The binder covers a mostly helical surface of a NinB family recombinase from Enterobacterales, where histidines and acidic side chains lie beside a hydrophobic patch. It is an antibody Fv with a heavy chain (HC) and a light chain (LC). Structures and outcomes alike come from computation, not from an assay.

Target: MSMNKDGIRLHKSNFYAIGQQIQPMLESGDCYRLIIKPWKDKRSLSQNSLLWMWNSDVASAVNHHSESKLTEEDLHEFLKDMFCPAKPVTVLGETKMVKSTKLLDTEEMTFYLRRIEVWCAERGIKLRIPANSEYHSKGHDHV

Starting design: VH: EVQLQQSGPVLVKPGASVKISCKASGYTFTKHAIHWVRQSNGKSLEWIGRINPEDDSISYKHNFKDKASLTVDKSSSTAYMELHSLTSEDSAVYYCARGKYEYWGQGTTLTVSS VL: QAVVTQESALTTSPGETVTLTCRSSTGAINRVNSANWVQEKPDHLFTGLIAGNTNRVPGVPARFSGSLIGDKAALTITGAQTEDEAIYFCALNQIIIIVFGGGTKLTVL

The predicted pose of the binder on its target:
């Protein structure tokens, strides 16, 4: 099981369970660096949360324009087809080019979100940018 | 019965402006957008823009952004399209249509003649 | 901007099944880039037939149906009638803009 990129919330209630996750790693004889920091609640939206908020915003705009009943999932597939880079994925010895936002790293996801933002701005589609979001648009910051 | 009744034919000189009306009946005017479309030489249709009477939101095709101005009058259930700086290339039949193109006006013939 | 392509003309006979197609130059027609089908009869009489690829407009005869076939939208008339002789336009939703095809002239002999 992969370790969580954002770390694991350590508390006396889960200390033993965390120890059980670490134990197999140590039995190989490898050494590791363990970093423990005070836990601080984060209230910012992740890139994935912002992605889904924007899928919803675009769906609302299209539904308003064409009087349709599209879902955020419909727009997710549409925007992926348009802007998501295809990556090779090998399954059972066969390699296919796949467009999936789950395959994007942080920098690639930022670029994907910027393409959506520019595309929406060109069409007058308003996207929500919550106050607690770490997302920044270069169009908003320029003089 | 849903009906969209447009204003009559218009003959104008180049440079003029014209305002075409589209009076809706048979449904709740604020619940559906009105689209404007033109047909030149009886051939392909060209989308101009749309207006939502609920909140007055408007979208234009890029090449019509400075050519057309869309408005509505909720009290009379009437949509309007004003066309500006007319040239002979604007001569066409202009239609209003309800949001999903299910109901259309009868068309307004615009002739721009020098 | 997409180019929307339709057959220029088709000929059928009363009682036959005919299918008209609509293709987008920019990719597959789908739930988001959906097609609406519109009929033009003489004297500029326009009426809607199908919305959102498949949804028959109320009052439209059941012989008209819309579907997706591969990357294309399709309008099928099952049991064509002489009054179905008309021009049929595909209106493609390209998000907040609409692109019309050139229309298909259907002749019913």
């Amino acid at each position: 099981m992969s370790m969580n990129k954002d770390g694991i919330r350590l508390h006396k209630s889960n200390f033993y369970a965390i120890g059980q996750q670490i134990q197999p790693m140590l039995e190989s004889g490898d050494c590791y660096r363990l970093i423990i920091k005070p836990w601080k609640d984060k209230r910012s939206l992740s890139q994935n949360s912002l992605l889904w908020m924007w899928n919803s915003d675009v769906a609302s705009a299209v539904n308003h324009h064409s009087e349709s009943k599209l879902t955020e999932e419909d727009l997710h597939e549409f925007l992926k087809d348009m802007f998501c880079p295809a990556k090779p994925v090998t399954v059972l010895g066969e390699t296919k080019m796949v467009k999936s936002t789950k395959l994007l790293d942080t920098e690639e996801m930022t670029f994907y979100l910027r393409r959506i933002e520019v595309w929406c701005a060109e069409r007058g589609i308003k996207l929500r940018i919550p106050a607690n979001s770490e997302y920044h648009s270069k169009g908003h910051d320029h003089v | 019965e849903v009906q969209l009744q447009q204003s009559g034919p218009v003959l104008v000189k180049p440079g003029a402006s014209v305002k075409i009306s589209c009076k809706a009946s048979g449904y709740t005017f604020t619940k559906h957008a009105i689209h404007w479309v033109r047909q030149s030489n009886g051939k392909s249709l060209e989308w101009i823009g749309r207006i939502n009477p609920e909140d007055d939101s408007i979208s234009y095709k890029h090449n019509f952004k400075d050519k057309a101005s869309l408005t509505v009058d909720k009290s009379s259930s009437t949509a309007y399209m004003e066309l500006h700086s007319l040239t002979s290339e604007d001569s066409a039949v202009y239609y209003c249509a309800r949001g999903k193109y299910e109901y259309w006006g009868q068309g307004t013939t615009l002739t721009v003649s020098s | 901007q997409a180019v929307v392509t339709q057959e220029s003309a088709l000929t059928t006979s009363p009682g036959e099944t005919v299918t008209l197609t609509c293709r987008s130059s920019t990719g597959a027609i789908n739930r988001v880039n959906s097609a609406n089908w519109v009929q033009e009869k003489p004297d500029h009489l326009f009426t809607g037939l199908i919305a959102g690829n498949t949804n028959r407009v109320p009052g439209v005869p059941a012989r008209f149906s819309g579907s997706l076939i591969g990357d294309k939208a399709a309008l099928t008339i099952t049991g064509a009638q002489t009054e179905d002789e008309a021009i049929y336009f595909c209106a493609l939703n390209q998000i907040i803009i609409i692109v019309f095809g050139g229309g298909t002239k259907l002749t019913v002999l």

Numbering is sequential along each chain, and residues without HC or LC are the target's. Each design is built on, and compared with, the best design so far.

Problem: HC Gly99 grazes Glu67, and LC Ile95 packs against Val62, Phe78 and Trp119. Do HC G99K and LC I95R weaken or strengthen predicted binding?

Solution: They weaken it greatly and are dropped. No reliable pose emerges. Burying arginine's charge in a hydrophobic patch is probably costly, though the lysine may contribute.

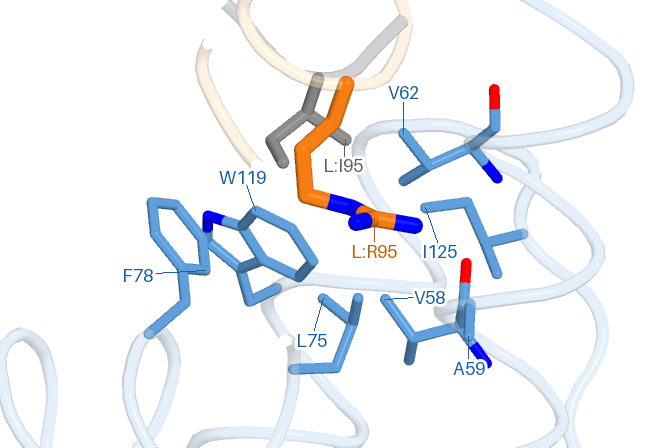
LC I95R laid onto the earlier pose near Val62, Phe78 and Trp119, with the old side chain gray, the new orange and the target blue. Dashes in these pictures mark polar contacts in a single prediction; the text goes by what most predictions agree on, which may be fewer bonds.

Problem: LC Ile96 packs against His65 and Ile125, and its backbone hydrogen-bonds to His65. Should I expect LC I96M to boost binding?

Solution: Yes, a boost is predicted, and the change is kept. Methionine retains those contacts and adds Ala61, probably because its longer, flexible chain reaches further.

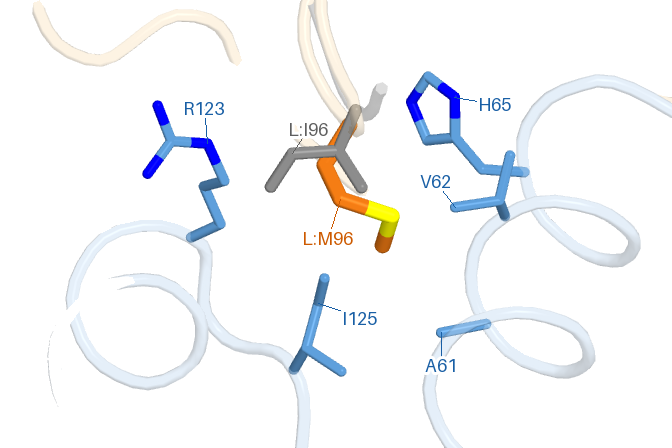
LC I96M beside Ala61, His65 and Ile125.

Problem: HC Asp55 hydrogen-bonds to His64, and LC Val32 rests on Leu70, Leu75 and Phe78. Is HC D55S with LC V32S a predicted downgrade?

Solution: Yes, a large one, and both are dropped. The pose becomes uncertain. Small, polar serine probably covers the hydrophobic patch poorly, but losing the aspartate may also matter.

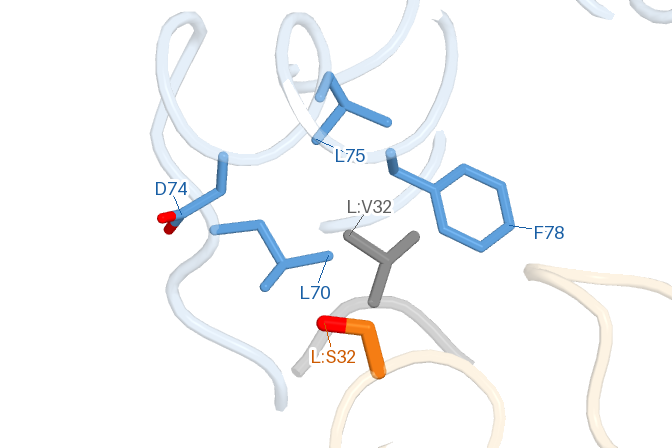
LC V32S beside Leu70, Leu75 and Phe78.

Problem: HC Ser59 only brushes His65. How does HC S59G change predicted binding?

Solution: It leaves binding about as is and is not kept. Glycine makes no lasting contact, while small gains and losses elsewhere may cancel.

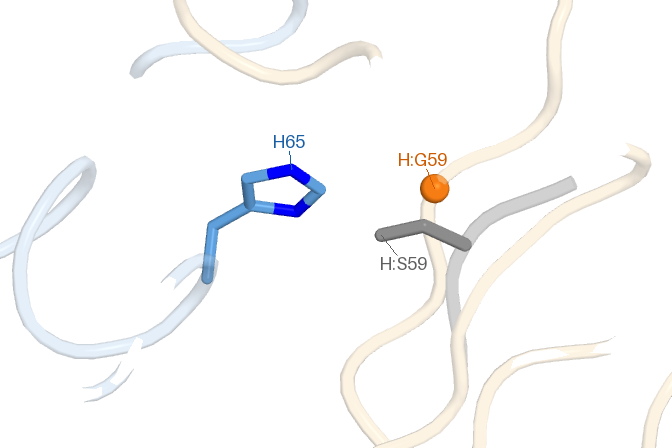
HC S59G near His65.

Problem: HC Ser59 and HC Gly99 lightly touch His65 and Glu67, respectively. Do HC S59L and G99H make a better, worse or equivalent predicted binder?

Solution: A worse one, so both are dropped. The leucine meets Arg123 and the histidine grazes Ser66, but the pose shifts and hydrogen bonds to His64 and Glu67 disappear. The added bulk may displace the binder.

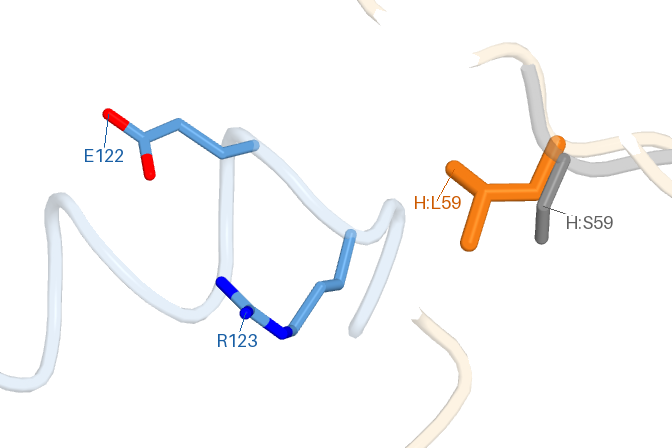
HC S59L near Glu122 and Arg123, with the old binder laid onto the new pose.

Problem: LC Val32 covers Leu70, Leu75 and Phe78, and LC Asn93 hydrogen-bonds to Ser66. Do LC V32G and N93T weaken or strengthen predicted binding?

Solution: They weaken it sharply, leave no dependable pose and are dropped. A second steep fall on removing this valine suggests its packing matters, although neither design isolates it.

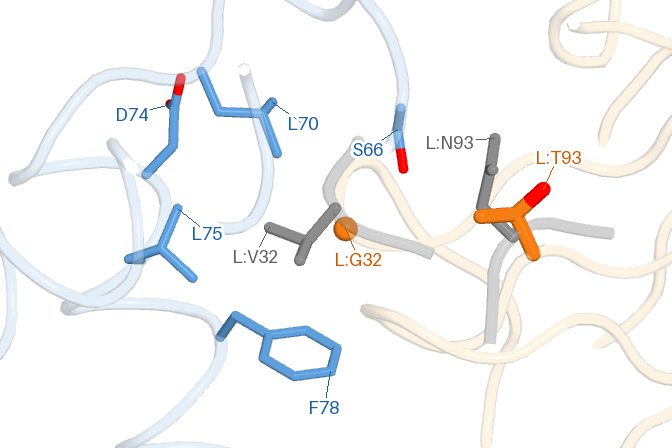
LC V32G and N93T near Ser66, Leu70, Leu75 and Phe78.

Problem: HC Arg50 hydrogen-bonds to His64 and lies against His65, while LC Asn30 skims Phe78. Should I expect HC R50K with LC N30D to boost binding?

Solution: No, expect a decline, and neither is kept. Lysine holds His65 but loses the His64 bond, and the aspartate has no stable contact. Arginine's broad, flat tip may suit these histidines better.

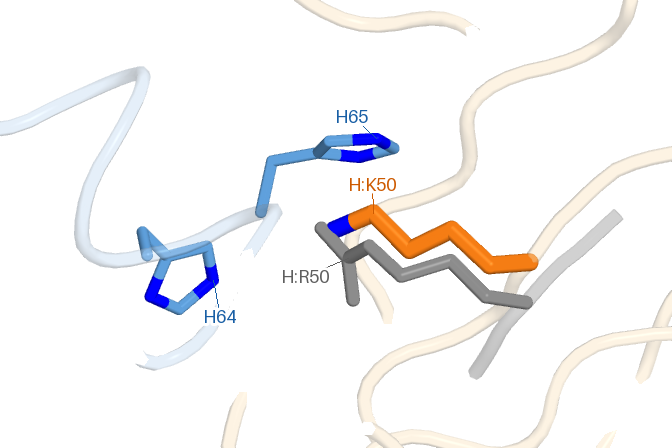
HC R50K beside His64 and His65.

Problem: The HC Ala33 backbone hydrogen-bonds to Glu67, and HC Lys100 packs against that glutamate. Is HC A33G with K100R a predicted downgrade?

Solution: No, an upgrade, and both are kept. Those contacts persist, while HC Ser59 gains a hydrogen bond to His65 and LC Asn33 meets Phe78. The loops may settle more closely, but neither change can be credited alone.

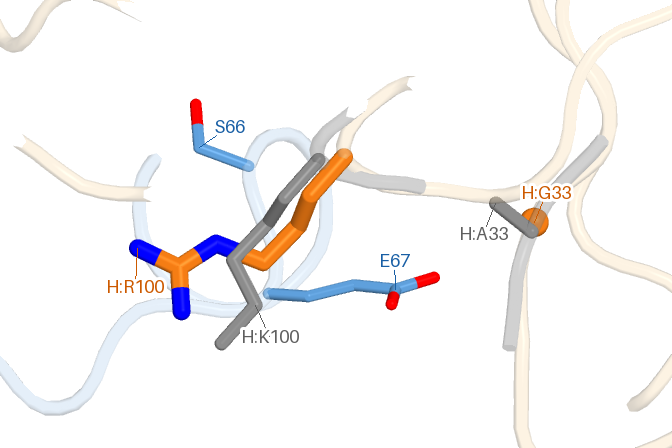
HC K100R and A33G near Ser66 and Glu67.

Problem: HC Arg50 lies against His65, and LC Arg31 touches Leu70 and forms a salt bridge with Asp74. How do HC R50Y and LC R31L change predicted binding?

Solution: They erode it and are dropped. Tyrosine keeps His65 and hydrogen-bonds to His64, but the leucine only grazes Leu70. Losing the salt bridge, along with the HC Gly33 bond to Glu67, plausibly outweighs that gain.

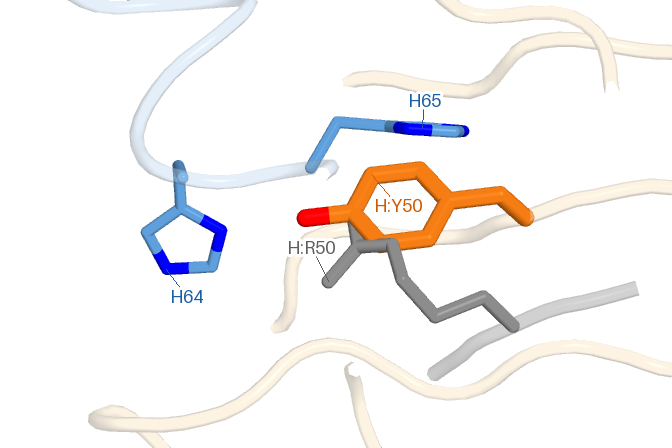
HC R50Y beside His64 and His65.

Problem: HC His32 packs against and hydrogen-bonds to Glu67, and HC Asp55 hydrogen-bonds to His64. Do HC H32K and D55N make a better, worse or equivalent predicted binder?

Solution: A worse one, and neither is kept. Lysine forms a salt bridge with Glu67, but asparagine lets go of His64, and the HC Ser59 bond to His65 is lost. An exposed salt bridge may not repay those losses.

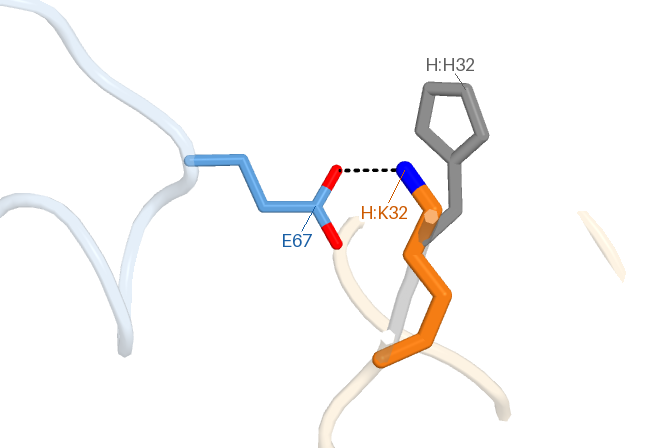
HC H32K beside Glu67.

Problem: LC Arg31 touches Leu70 and pairs with Asp74, while LC Ile97 grazes His65. Do LC R31K and I97T weaken or strengthen predicted binding?

Solution: They strengthen it, and both are kept. Lysine preserves the arginine's contacts and also packs against Asp74, while threonine remains peripheral. A snugger charge pair may help, though the changes are not tested separately.

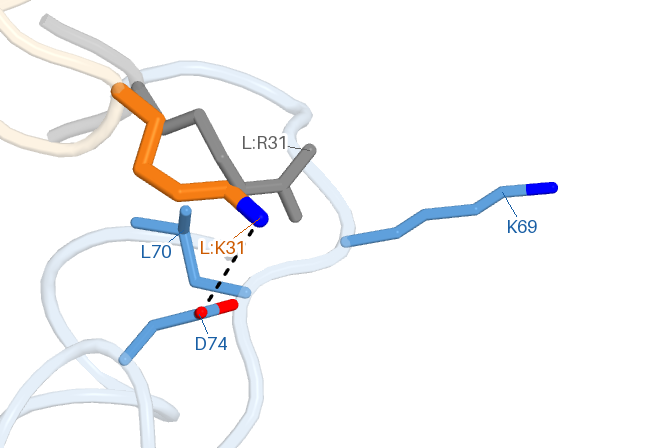
LC R31K near Leu70 and Asp74.

Problem: HC Lys31 brushes Glu67, and LC Met96 contacts Ala61, His65, Arg123 and Ile125. Should I expect HC K31N with LC M96L to boost binding?

Solution: No, expect little change, and neither is kept. Asparagine stays marginal. Leucine loses Arg123 and the backbone bond to His65, but its remaining packing, including Ala61, apparently suffices.

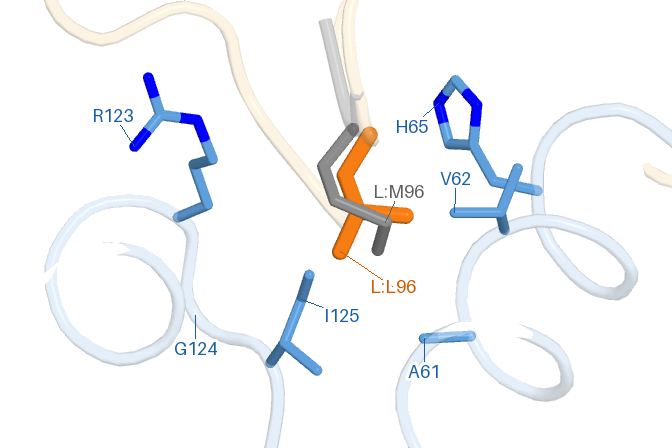
LC M96L among Ala61, His65, Arg123 and Ile125.

Problem: HC Gly99 just reaches Glu67. Is HC G99T a predicted downgrade?

Solution: No, essentially a lateral move, and it is not adopted. Threonine packs against Ser66 and Glu67, perhaps offsetting lost contacts with His65. A small side chain evidently fits here.

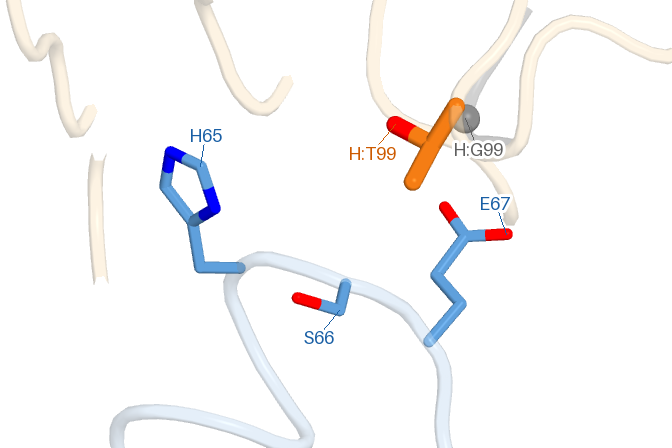
HC G99T near His65, Ser66 and Glu67.

Problem: LC Ile95 contacts Val62, Phe78, Trp119 and Arg123, and LC Met96 contacts Ala61, His65, Arg123 and Ile125. How do LC I95M and M96T change predicted binding?

Solution: They erode it and are dropped. The new methionine keeps the isoleucine's partners, but threonine trades its predecessor's packing for a hydrogen bond to the Arg123 backbone. That lost hydrophobic cover is the likelier cause.

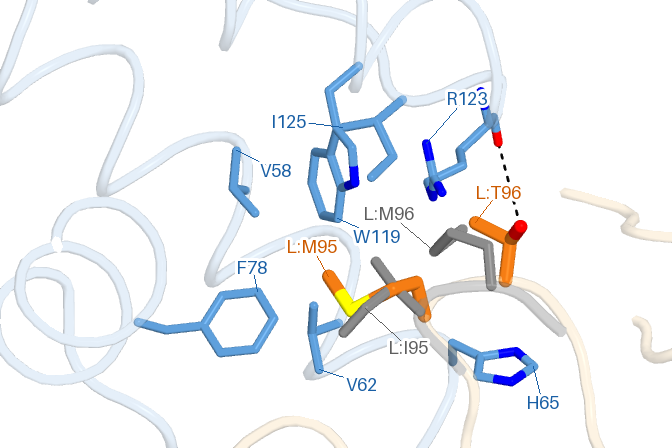
LC I95M and M96T near Val62, His65, Phe78, Trp119 and Ile125.

Problem: HC Asn52 packs against and hydrogen-bonds to His64, and LC Asn33 rests on Phe78. Do HC N52H and LC N33K make a better, worse or equivalent predicted binder?

Solution: A better one, and both are kept. Histidine packs against His64 without the hydrogen bond, which HC Ser57 now supplies, and lysine stays on Phe78. With other contacts lost, the structure does not clearly explain the gain.

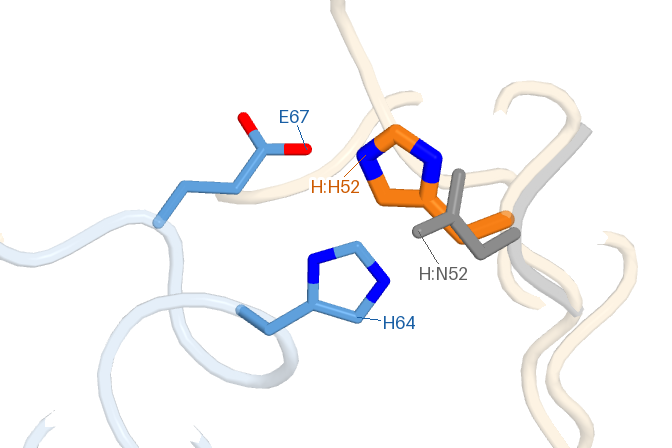
HC N52H near His64 and Glu67.

Problem: HC Lys31 skims Glu67, and LC Ile98 packs against His65. Do HC K31D and LC I98V weaken or strengthen predicted binding?

Solution: Neither; it is steady, and both are left out. Aspartate only grazes Glu67, and valine eases away from His65. Both positions probably contribute little.

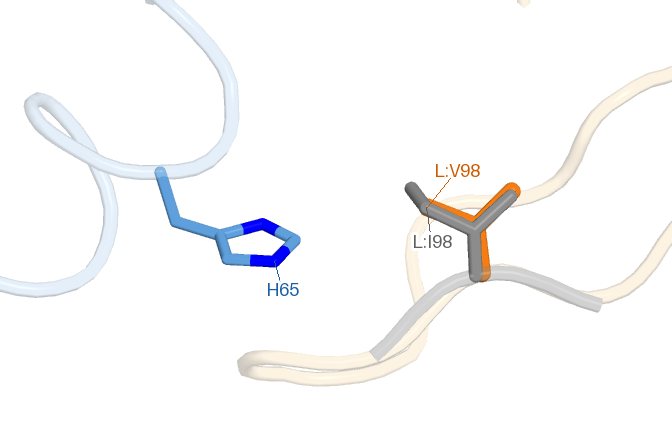
LC I98V beside His65.

Problem: LC Asn93 hydrogen-bonds to Ser66. Should I expect LC N93H to boost binding?

Solution: No, expect about the same, and it is not kept. Histidine packs against Ser66 instead, suggesting that the hydrogen bond is replaceable.

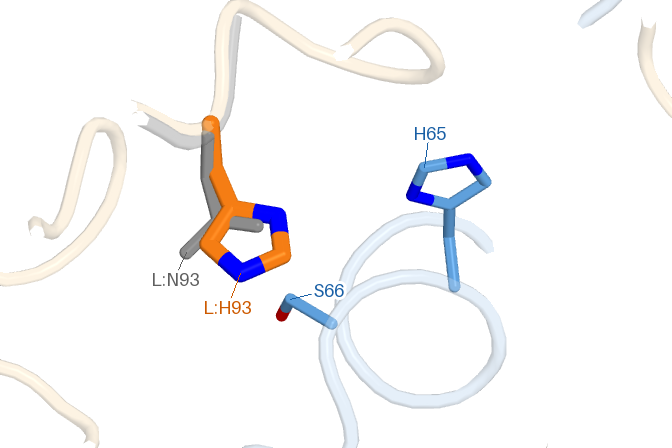
LC N93H near His65 and Ser66.

The best design overall carries HC A33G, N52H and K100R with LC R31K, N33K, I96M and I97T. It has a confidently modelled interface and is predicted to bind far better than the start.

Final design: VH: EVQLQQSGPVLVKPGASVKISCKASGYTFTKHGIHWVRQSNGKSLEWIGRIHPEDDSISYKHNFKDKASLTVDKSSSTAYMELHSLTSEDSAVYYCARGRYEYWGQGTTLTVSS VL: QAVVTQESALTTSPGETVTLTCRSSTGAINKVKSANWVQEKPDHLFTGLIAGNTNRVPGVPARFSGSLIGDKAALTITGAQTEDEAIYFCALNQIMTIVFGGGTKLTVL

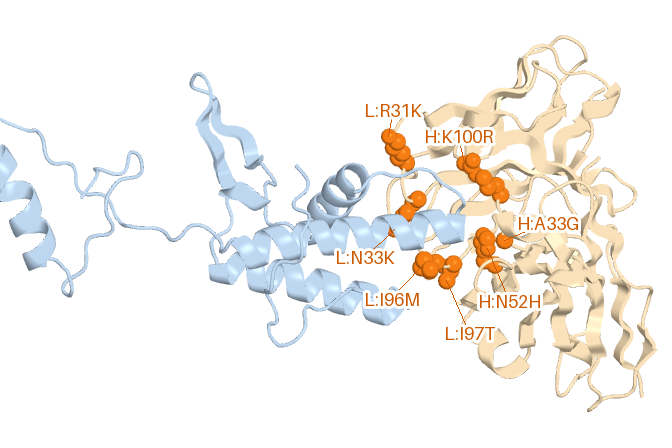
The final complex, with the target pale blue, the binder pale orange and side chains that differ from the start as orange spheres.

The predictions favor hydrophobic side chains on the LC: Val32 over Leu70, Leu75 and Phe78, Ile95 against Phe78 and Trp119, and methionine or leucine at 96 reaching Ala61 and Ile125. Beside these, they favor a positive charge at LC 31 for Asp74, with lysines at LC 31 and 33 in the best design.

On the HC, the favored arrangement surrounds His64 and His65 with Arg50, His52, Asp55, Ser57 and Ser59, and holds Glu67 with His32, the Gly33 backbone and Arg100. HC 31, LC 93 and LC 98 appear tolerant of some variation.

The predictions argue against shrinking LC Val32, putting a charge at LC 95 or a short polar residue at LC 96, removing the charge at LC 31, replacing HC Arg50 or HC Asp55, and placing bulky residues at HC 59 and 99. These cautions come from paired changes, so each position's share remains an inference.